# Designing a minibinder for a Knr4/Smi1-like domain-containing protein

Target sequence: MWKNMILEIGDILKSVNYKLNTPATDTEVQRLREHVKEKFNVDLPSEYEEFLKTVNGLDFDGLVLYGVDSSLLETKKDEHICGFIDTNEIWYENEFQKEYLFFGDSNIAWFCKSLSDGTYLELDKPSGTVMNTYNDFNTMLEEALKITLL

Starting binder: SELEDRAFRILRYGDPEEELRDLLKEVAEEGEHEDVFQIIPFVLVRNRNIFFYLLEYLEELAEELGSEYAEEIEEILEEAREALERRRELRR

Computed backbone of the complex, before any changes:
Amino acid sequence: MWKNMILEIGDILKSVNYKLNTPATDTEVQRLREHVKEKFNVDLPSEYEEFLKTVNGLDFDGLVLYGVDSSLLETKKDEHICGFIDTNEIWYENEFQKEYLFFGDSNIAWFCKSLSDGTYLELDKPSGTVMNTYNDFNTMLEEALKITLL
Amino acid sequence: SELEDRAFRILRYGDPEEELRDLLKEVAEEGEHEDVFQIIPFVLVRNRNIFFYLLEYLEELAEELGSEYAEEIEEILEEAREALERRRELRR
């Protein structure tokens, strides 16, 4: 289960005096959900919302998983968060990338959901070639996290 | 911290192999050795491949800066090696 992998990452971070990002609150996730609906006309997957309430984004060993944008947080934090909305807007500068809702990336991969058929994908970065498909967000998340722990 | 913010932007948006080396050189030349100690663990947790790339430069930097800085840099390298070994143990 991905939550156990998050705990392992937390232990590694603690060994060098870092901590996991503070979990997003219910209010902060609601704000993100509303802004994503407004800007992109899509719903957030509930499993991604559960991730955010466990850890508000992750930046570990080449893997970046997006969190609730800092502008939507109830309090300022000294945490480095790649915002979900801001990052998707960067990817959407390329018209082909508007077919997807992006949740994270590495140097070689995007982790996203196809907006046309709802499948979860790992895309080769930068070619956009589909490298893997997943049935749900949690399966994609687990595979992405496993790579950081190798 | 401002150094962590700079390193974050380099890792995310820049050319980290070149720009982190330049940042480390800048900080070392300004005599702010404690700031070098902040950057190394920050890079290690975020991208171990970039960290490995920087290791050879850090060893060269330690030789250039003299014995007092060399000891401090070697201490950081020992801590980094221990953190990497912990990661290997977690994979088992």
């Amino acid at each position: 289960m991905w939550k156990n992998m998050i705990l392992e990452i937390g232990d590694i971070l603690k060994s060098v005096n870092y901590k996991l990002n503070t979990p997003a609150t219910d209010t902060e996730v609601q704000r993100l959900r509303e802004h994503v609906k407004e800007k992109f006309n899509v719903d957030l997957p509930s499993e991604y919302e559960e991730f955010l309430k466990t850890v508000n984004g992750l930046d570990f060993d080449g893997l970046v998983l997006y969190g609730v944008d800092s502008s939507l947080l109830e309090t300022k934090k000294d945490e480095h968060i790649c915002g979900f909305i801001d990052t998707n807007e960067i990817w959407y500068e390329n018209e082909f990338q508007k077919e997807y809702l992006f949740f994270g990336d590495s140097n070689i991969a995007w982790f996203c959901k196809s907006l046309s058929d709802g499948t979860y994908l790992e895309l080769d970065k930068p070619s956009g070639t589909v490298m893997n498909t997943y049935n749900d967000f949690n399966t994609m998340l687990e595979e992405a996290l496993k790579i950081t722990l190798l | 911290s401002e150094l962590e913010d700079r390193a974050f932007r380099i890792l995310r948006y820049g050319d980290p192999e070149e720009e982190l080396r330049d940042l480390l050189k800048e900080v070392a030349e300004e005599g702010e050795h404690e700031d070098v100690f902040q950057i190394i663990p920050f890079v290690l947790v975020r991208n171990r491949n970039i960290f490995f790339y920087l290791l050879e430069y850090l060893e060269e930097l330690a030789e250039e800066l003299g014995s007092e800085y060399a000891e401090e840099i070697e201490e950081i390298l020992e801590e980094a090696r221990e953190a990497l070994e912990r990661r290997r143990e977690l994979r088992r």

All structures and binding outcomes here were predicted by computation, not measured.

## Round 1: Glu4Arg/Phe8Tyr/Arg46Glu

Glu4Arg/Phe8Tyr/Arg46Glu was predicted to impair binding severely, leaving no reliable pose. In the starting binder, Glu4 hydrogen-bonded to target Tyr18, Phe8 lay against target His80, and Arg46 formed a salt bridge with target Asp59. Glutamate facing that aspartate could be repulsive, though any of the changes might have been responsible.

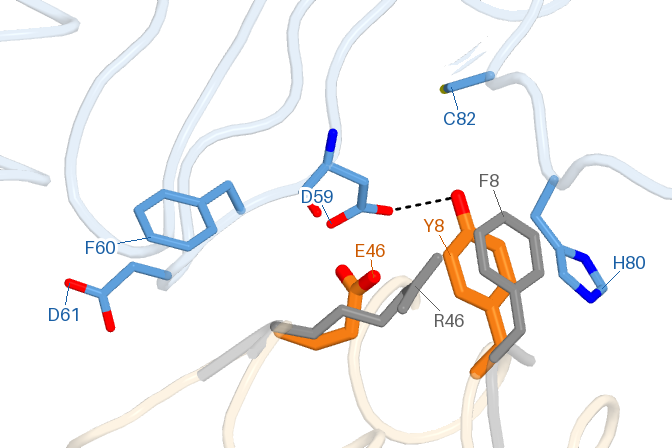
Arg46Glu and Phe8Tyr near target Asp59, Asp61 and His80, with old side chains gray, new ones orange and target residues blue. The close-ups each come from a single predicted structure, whose polar contacts are dashed; some don't hold up in repeat predictions, and the text doesn't count them.

## Round 2: Arg87Phe

Arg87Phe was predicted to improve binding and was carried forward. On the binder's fifth helix, arginine had touched target Ile12 and Phe60 while pairing with target Asp61. Phenylalanine gave up the salt bridge but kept the packing, suggesting that this greasy patch suited a ring better than a charge.

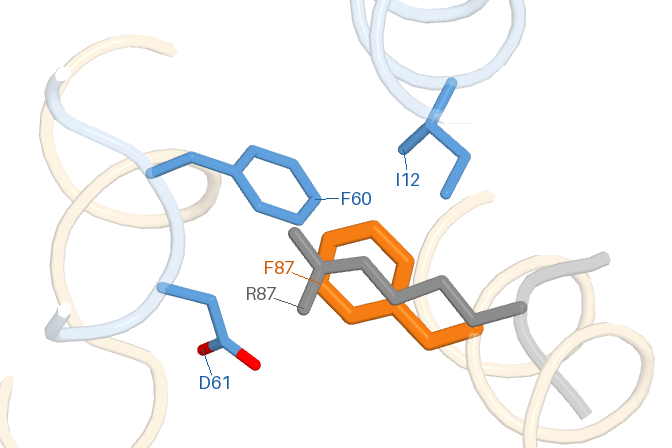
Arg87Phe beside target Ile12, Phe60 and Asp61.

## Round 3: Phe8Leu/Arg86Asn

With Phe8Leu/Arg86Asn, predicted binding was essentially unchanged, and neither change was kept. Leucine rested on target His80 as phenylalanine had, so a ring seemed optional there. Binder position 86, previously without a steady partner, only grazed target Ser15.

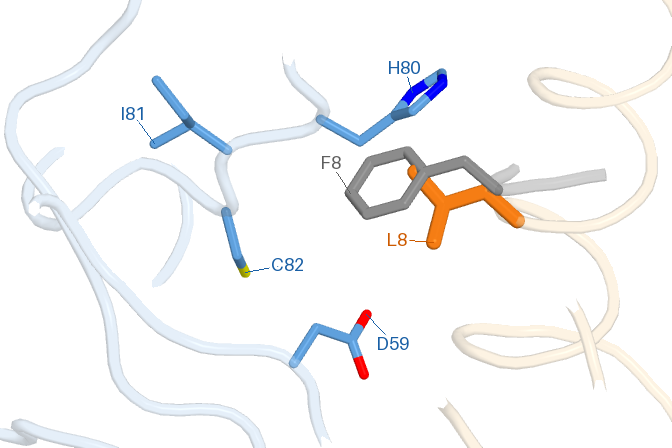
Phe8Leu near target His80, Ile81 and Cys82.

## Round 4: Arg48Asn

Arg48Asn was predicted to leave binding about the same and was not adopted. At the start of the binder's fourth helix, a hydrogen bond replaced the salt bridge to target Asp61. The positive charge appeared dispensable.

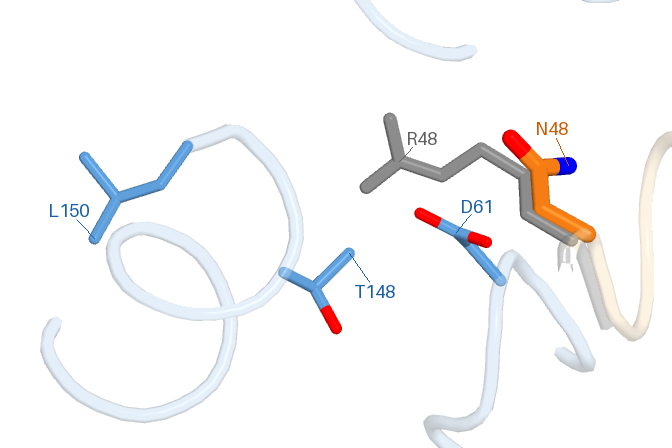
Arg48Asn with target Asp61, Thr148 and Leu150.

## Round 5: Asp5Gly/Arg46His/Phe87Ala

Asp5Gly/Arg46His/Phe87Ala was predicted to impair binding greatly, with no dependable pose remaining. The binder lost the aspartate that hydrogen-bonded to target His80, the arginine paired with target Asp59, and the ring against target Ile12 and Phe60. Their separate costs could not be told apart.

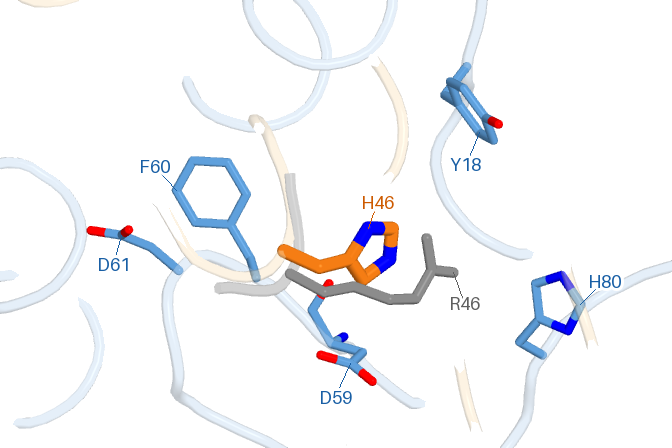
Arg46His near target Asp59, Phe60 and Asp61.

## Round 6: Arg12Leu/Tyr13Met/Phe42Tyr

For Arg12Leu/Tyr13Met/Phe42Tyr, the prediction was heavily impaired binding and no trustworthy pose. Binder Arg12, on the first helix, had lain across target Val64 and Cys82 and paired with target Asp105, a charge interaction leucine cannot make. Binder Tyr13 had touched target Ile90, and binder Phe42 target Tyr18 and His80, so other explanations remained open.

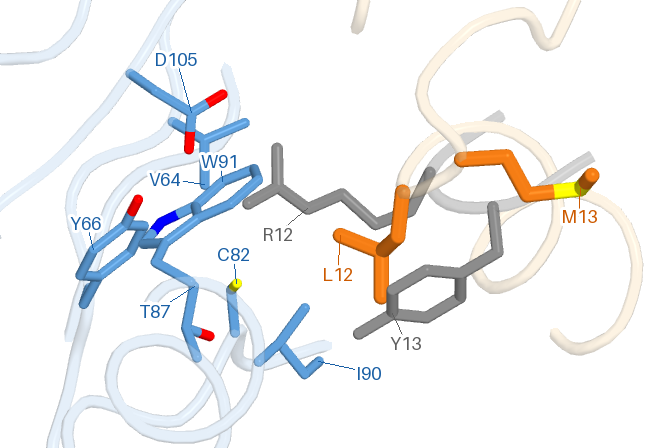
Arg12Leu and Tyr13Met near target Val64, Cys82, Ile90 and Asp105.

## Round 7: Ser1Thr/Val45Leu/Arg46Ser

Ser1Thr/Val45Leu/Arg46Ser was predicted to impair binding sharply, and the pose became uncertain. Binder Ser1 had made a backbone hydrogen bond to target Asp78. At the end of the binder's third helix, Val45 had touched target Leu13, while it and Arg46 bonded backbone to backbone with the target's Asp61–Gly62 loop. Leucine may have crowded this close fit, and serine could not replace the salt bridge to target Asp59.

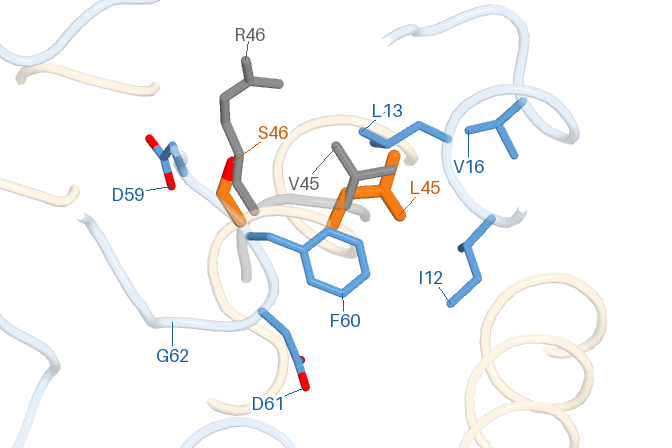
Val45Leu and Arg46Ser near target Leu13, Asp59, Asp61 and Gly62.

## Round 8: Arg12Gln

On its own, Arg12Gln was predicted to impair binding drastically, leaving no credible pose. Glutamine is polar, but shorter than arginine and uncharged. The binder probably depended on arginine's reach past target Val64 and Cys82 to the negative charge of target Asp105.

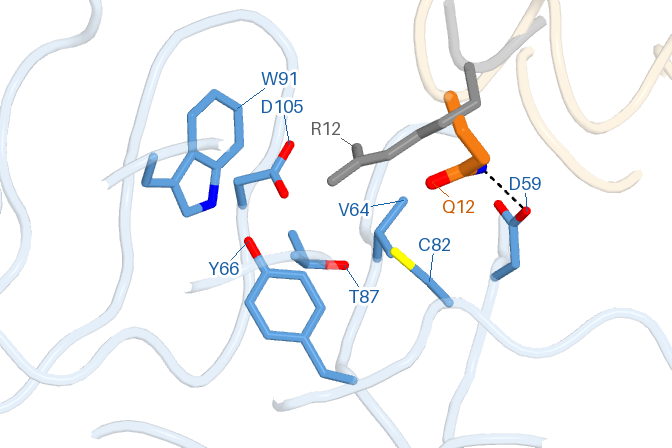
Arg12Gln with target Val64, Cys82 and Asp105.

## Round 9: Arg48Phe

Arg48Phe made no real difference to predicted binding, so arginine stayed. The ring settled against target Phe60 and Asp61, with a backbone hydrogen bond to the latter. New packing may have offset the lost salt bridge, or this side chain may simply have mattered little.

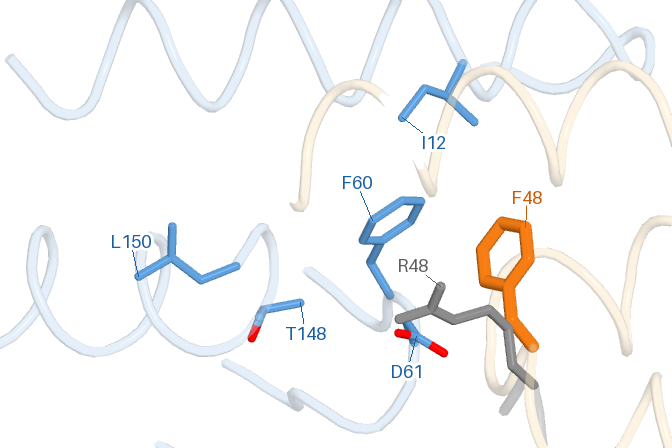
Arg48Phe beside target Phe60 and Asp61.

## Round 10: Arg12Tyr

Arg12Tyr was predicted to impair binding severely, without a convincing pose. Tyrosine offered bulk for target Val64 and Cys82 but no charge for target Asp105. Together with the glutamine result, this suggested that neither size nor hydrogen bonding could stand in for arginine.

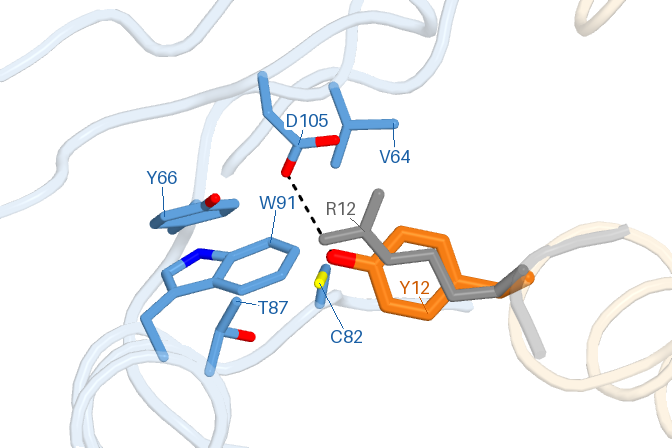
Arg12Tyr with target Val64, Cys82 and Asp105.

## Round 11: Asp5Asn/Phe42Tyr/Arg86Glu

Asp5Asn/Phe42Tyr/Arg86Glu was predicted to impair binding and was set aside. Binder Asn5 still hydrogen-bonded to target His80, though its backbone no longer did. Binder Tyr42 kept phenylalanine's packing on target Tyr18 and His80 and added a hydrogen bond to His80, while binder Glu86 brushed target Ser15. These contacts did not clearly explain the decline.

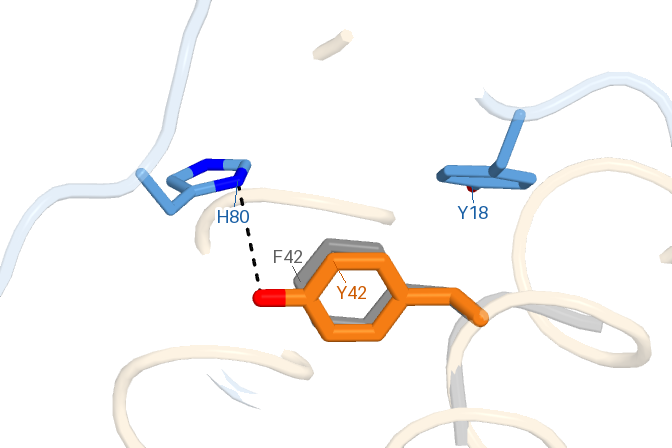
Phe42Tyr near target Tyr18 and His80.

## Round 12: Pro41Ile/Arg91Phe

Pro41Ile/Arg91Phe was predicted to improve binding greatly and became the best design so far. In the binder's third helix, proline had scarcely reached target Val16 and Tyr18, whereas isoleucine packed against both. In the binder's tail, arginine had contacted target Leu149 and Leu150; phenylalanine instead met target Ile12, Phe60 and Asp61. Both changes plausibly buried more nonpolar surface, but their shares were unknown.

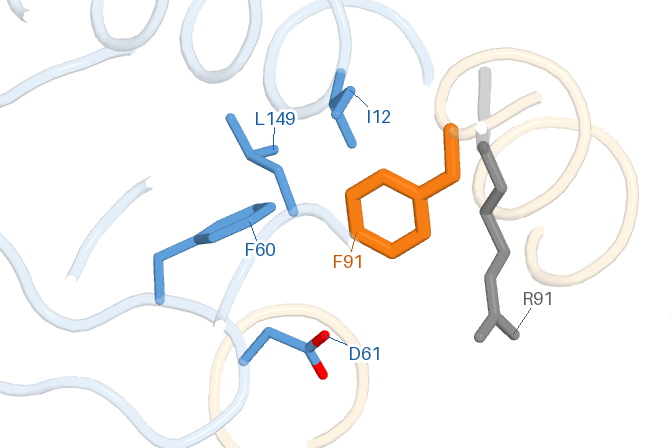
Arg91Phe near target Ile12, Phe60, Asp61 and Leu149, with the old binder laid onto the new pose.

## Round 13: Glu4Met/Gln38Asn/Arg46Asp

Glu4Met/Gln38Asn/Arg46Asp was predicted to impair binding substantially. Binder Asp46 still made backbone bonds to the target loop, but placed a negative charge beside target Asp59, where a salt bridge had been. Binder Met4 lost the hydrogen bond to target Tyr18, and binder position 38 remained marginal. Repulsion was a likely cause, though not an isolated one.

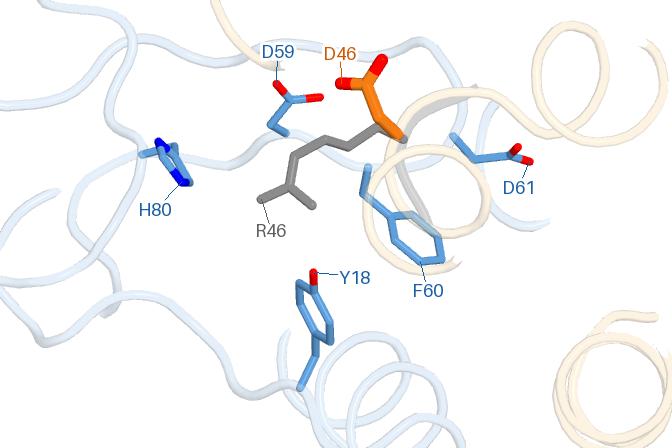
Arg46Asp near target Asp59, Phe60 and Asp61.

## Round 14: Glu4Lys/Phe37Tyr/Phe52Glu

Glu4Lys/Phe37Tyr/Phe52Glu was predicted to improve binding greatly, and all were carried forward. Binder Glu4 had hydrogen-bonded to target Tyr18 and leaned on target His80, but sat near the like-charged target Asp78. Lysine made only glancing contacts and may have relieved that repulsion. Binder positions 37 and 52 had no steady target contact before or after, although indirect effects were possible. Elsewhere, binder Tyr13, Val45 and Phe87 gained packing on target Ile90, Tyr18 and Val16, respectively. No single change could be credited.

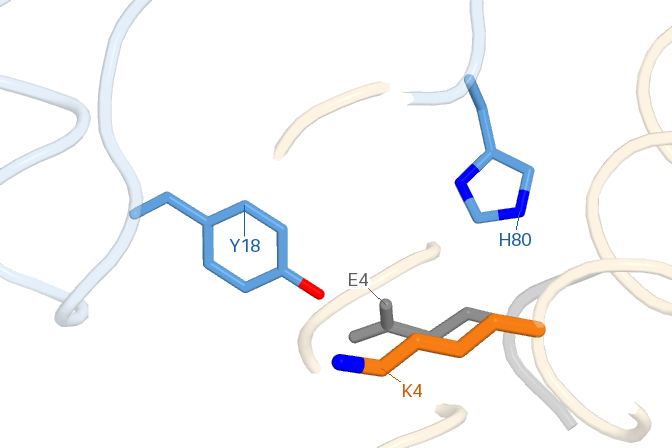
Glu4Lys near target Tyr18 and His80.

## Round 15: Glu74Arg

Predicted binding held steady with Glu74Arg, which was not retained. Neither side chain at this position on the binder's fifth helix made lasting contact with the target, probably explaining why the charge reversal mattered so little.

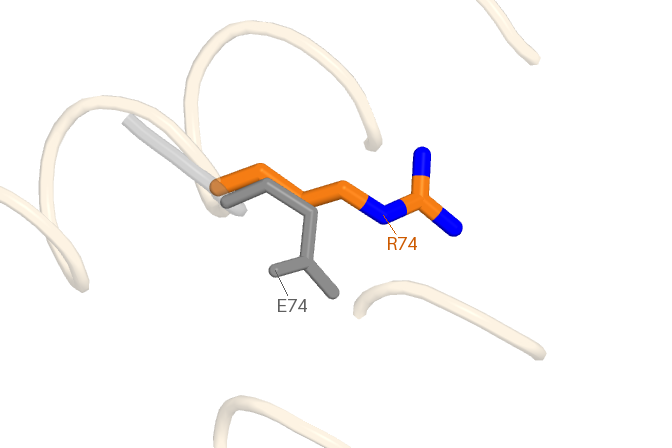
Glu74Arg, with no target residue close enough to be drawn.

## Round 16: Phe91Leu

Phe91Leu was predicted to impair binding, so phenylalanine stayed. Leucine still touched target Ile12, Phe60 and Leu149, but no longer target Asp61. Binder Phe87 also lost contact with target Val16, and binder Arg92 with target Leu149. The larger ring apparently filled this site better and steadied its neighbors.

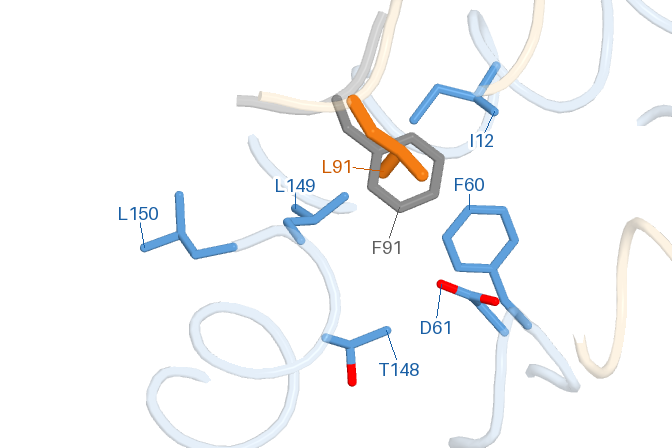
Phe91Leu among target Ile12, Phe60, Asp61 and Leu149.

## The final design and what the target wants

The best design overall came from round 14 and carried Glu4Lys/Phe37Tyr/Pro41Ile/Phe52Glu/Arg87Phe/Arg91Phe. It had a confidently modelled interface and was predicted to bind far better than the starting binder.

Final binder: SELKDRAFRILRYGDPEEELRDLLKEVAEEGEHEDVYQIIIFVLVRNRNIFEYLLEYLEELAEELGSEYAEEIEEILEEAREALERFRELFR

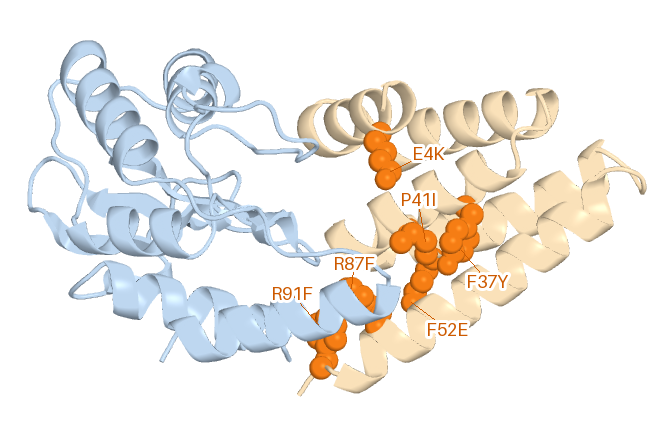
The whole final complex, with the target pale blue, the binder pale orange and side chains that differ from the start as orange spheres.

The predictions favored hydrophobic packing flanked by well-placed positive charges. Phenylalanine suited binder positions 87 and 91, against target Ile12 and Phe60, and outperformed leucine at 91. Binder Ile41, Phe42 and Val45 covered target Leu13, Val16 and Tyr18, while binder Asp5 and Phe8 engaged target His80.

Arginine at binder position 12, facing target Asp105, was the clearest requirement. Arginine also looked preferable at binder position 46, facing target Asp59, although its replacements always came with other changes. Binder position 48 tolerated charged, polar and aromatic side chains.

The predictions argued against removing either key arginine or shrinking the ring at binder position 91 and, more tentatively, against placing acidic side chains near target Asp59 or Asp78.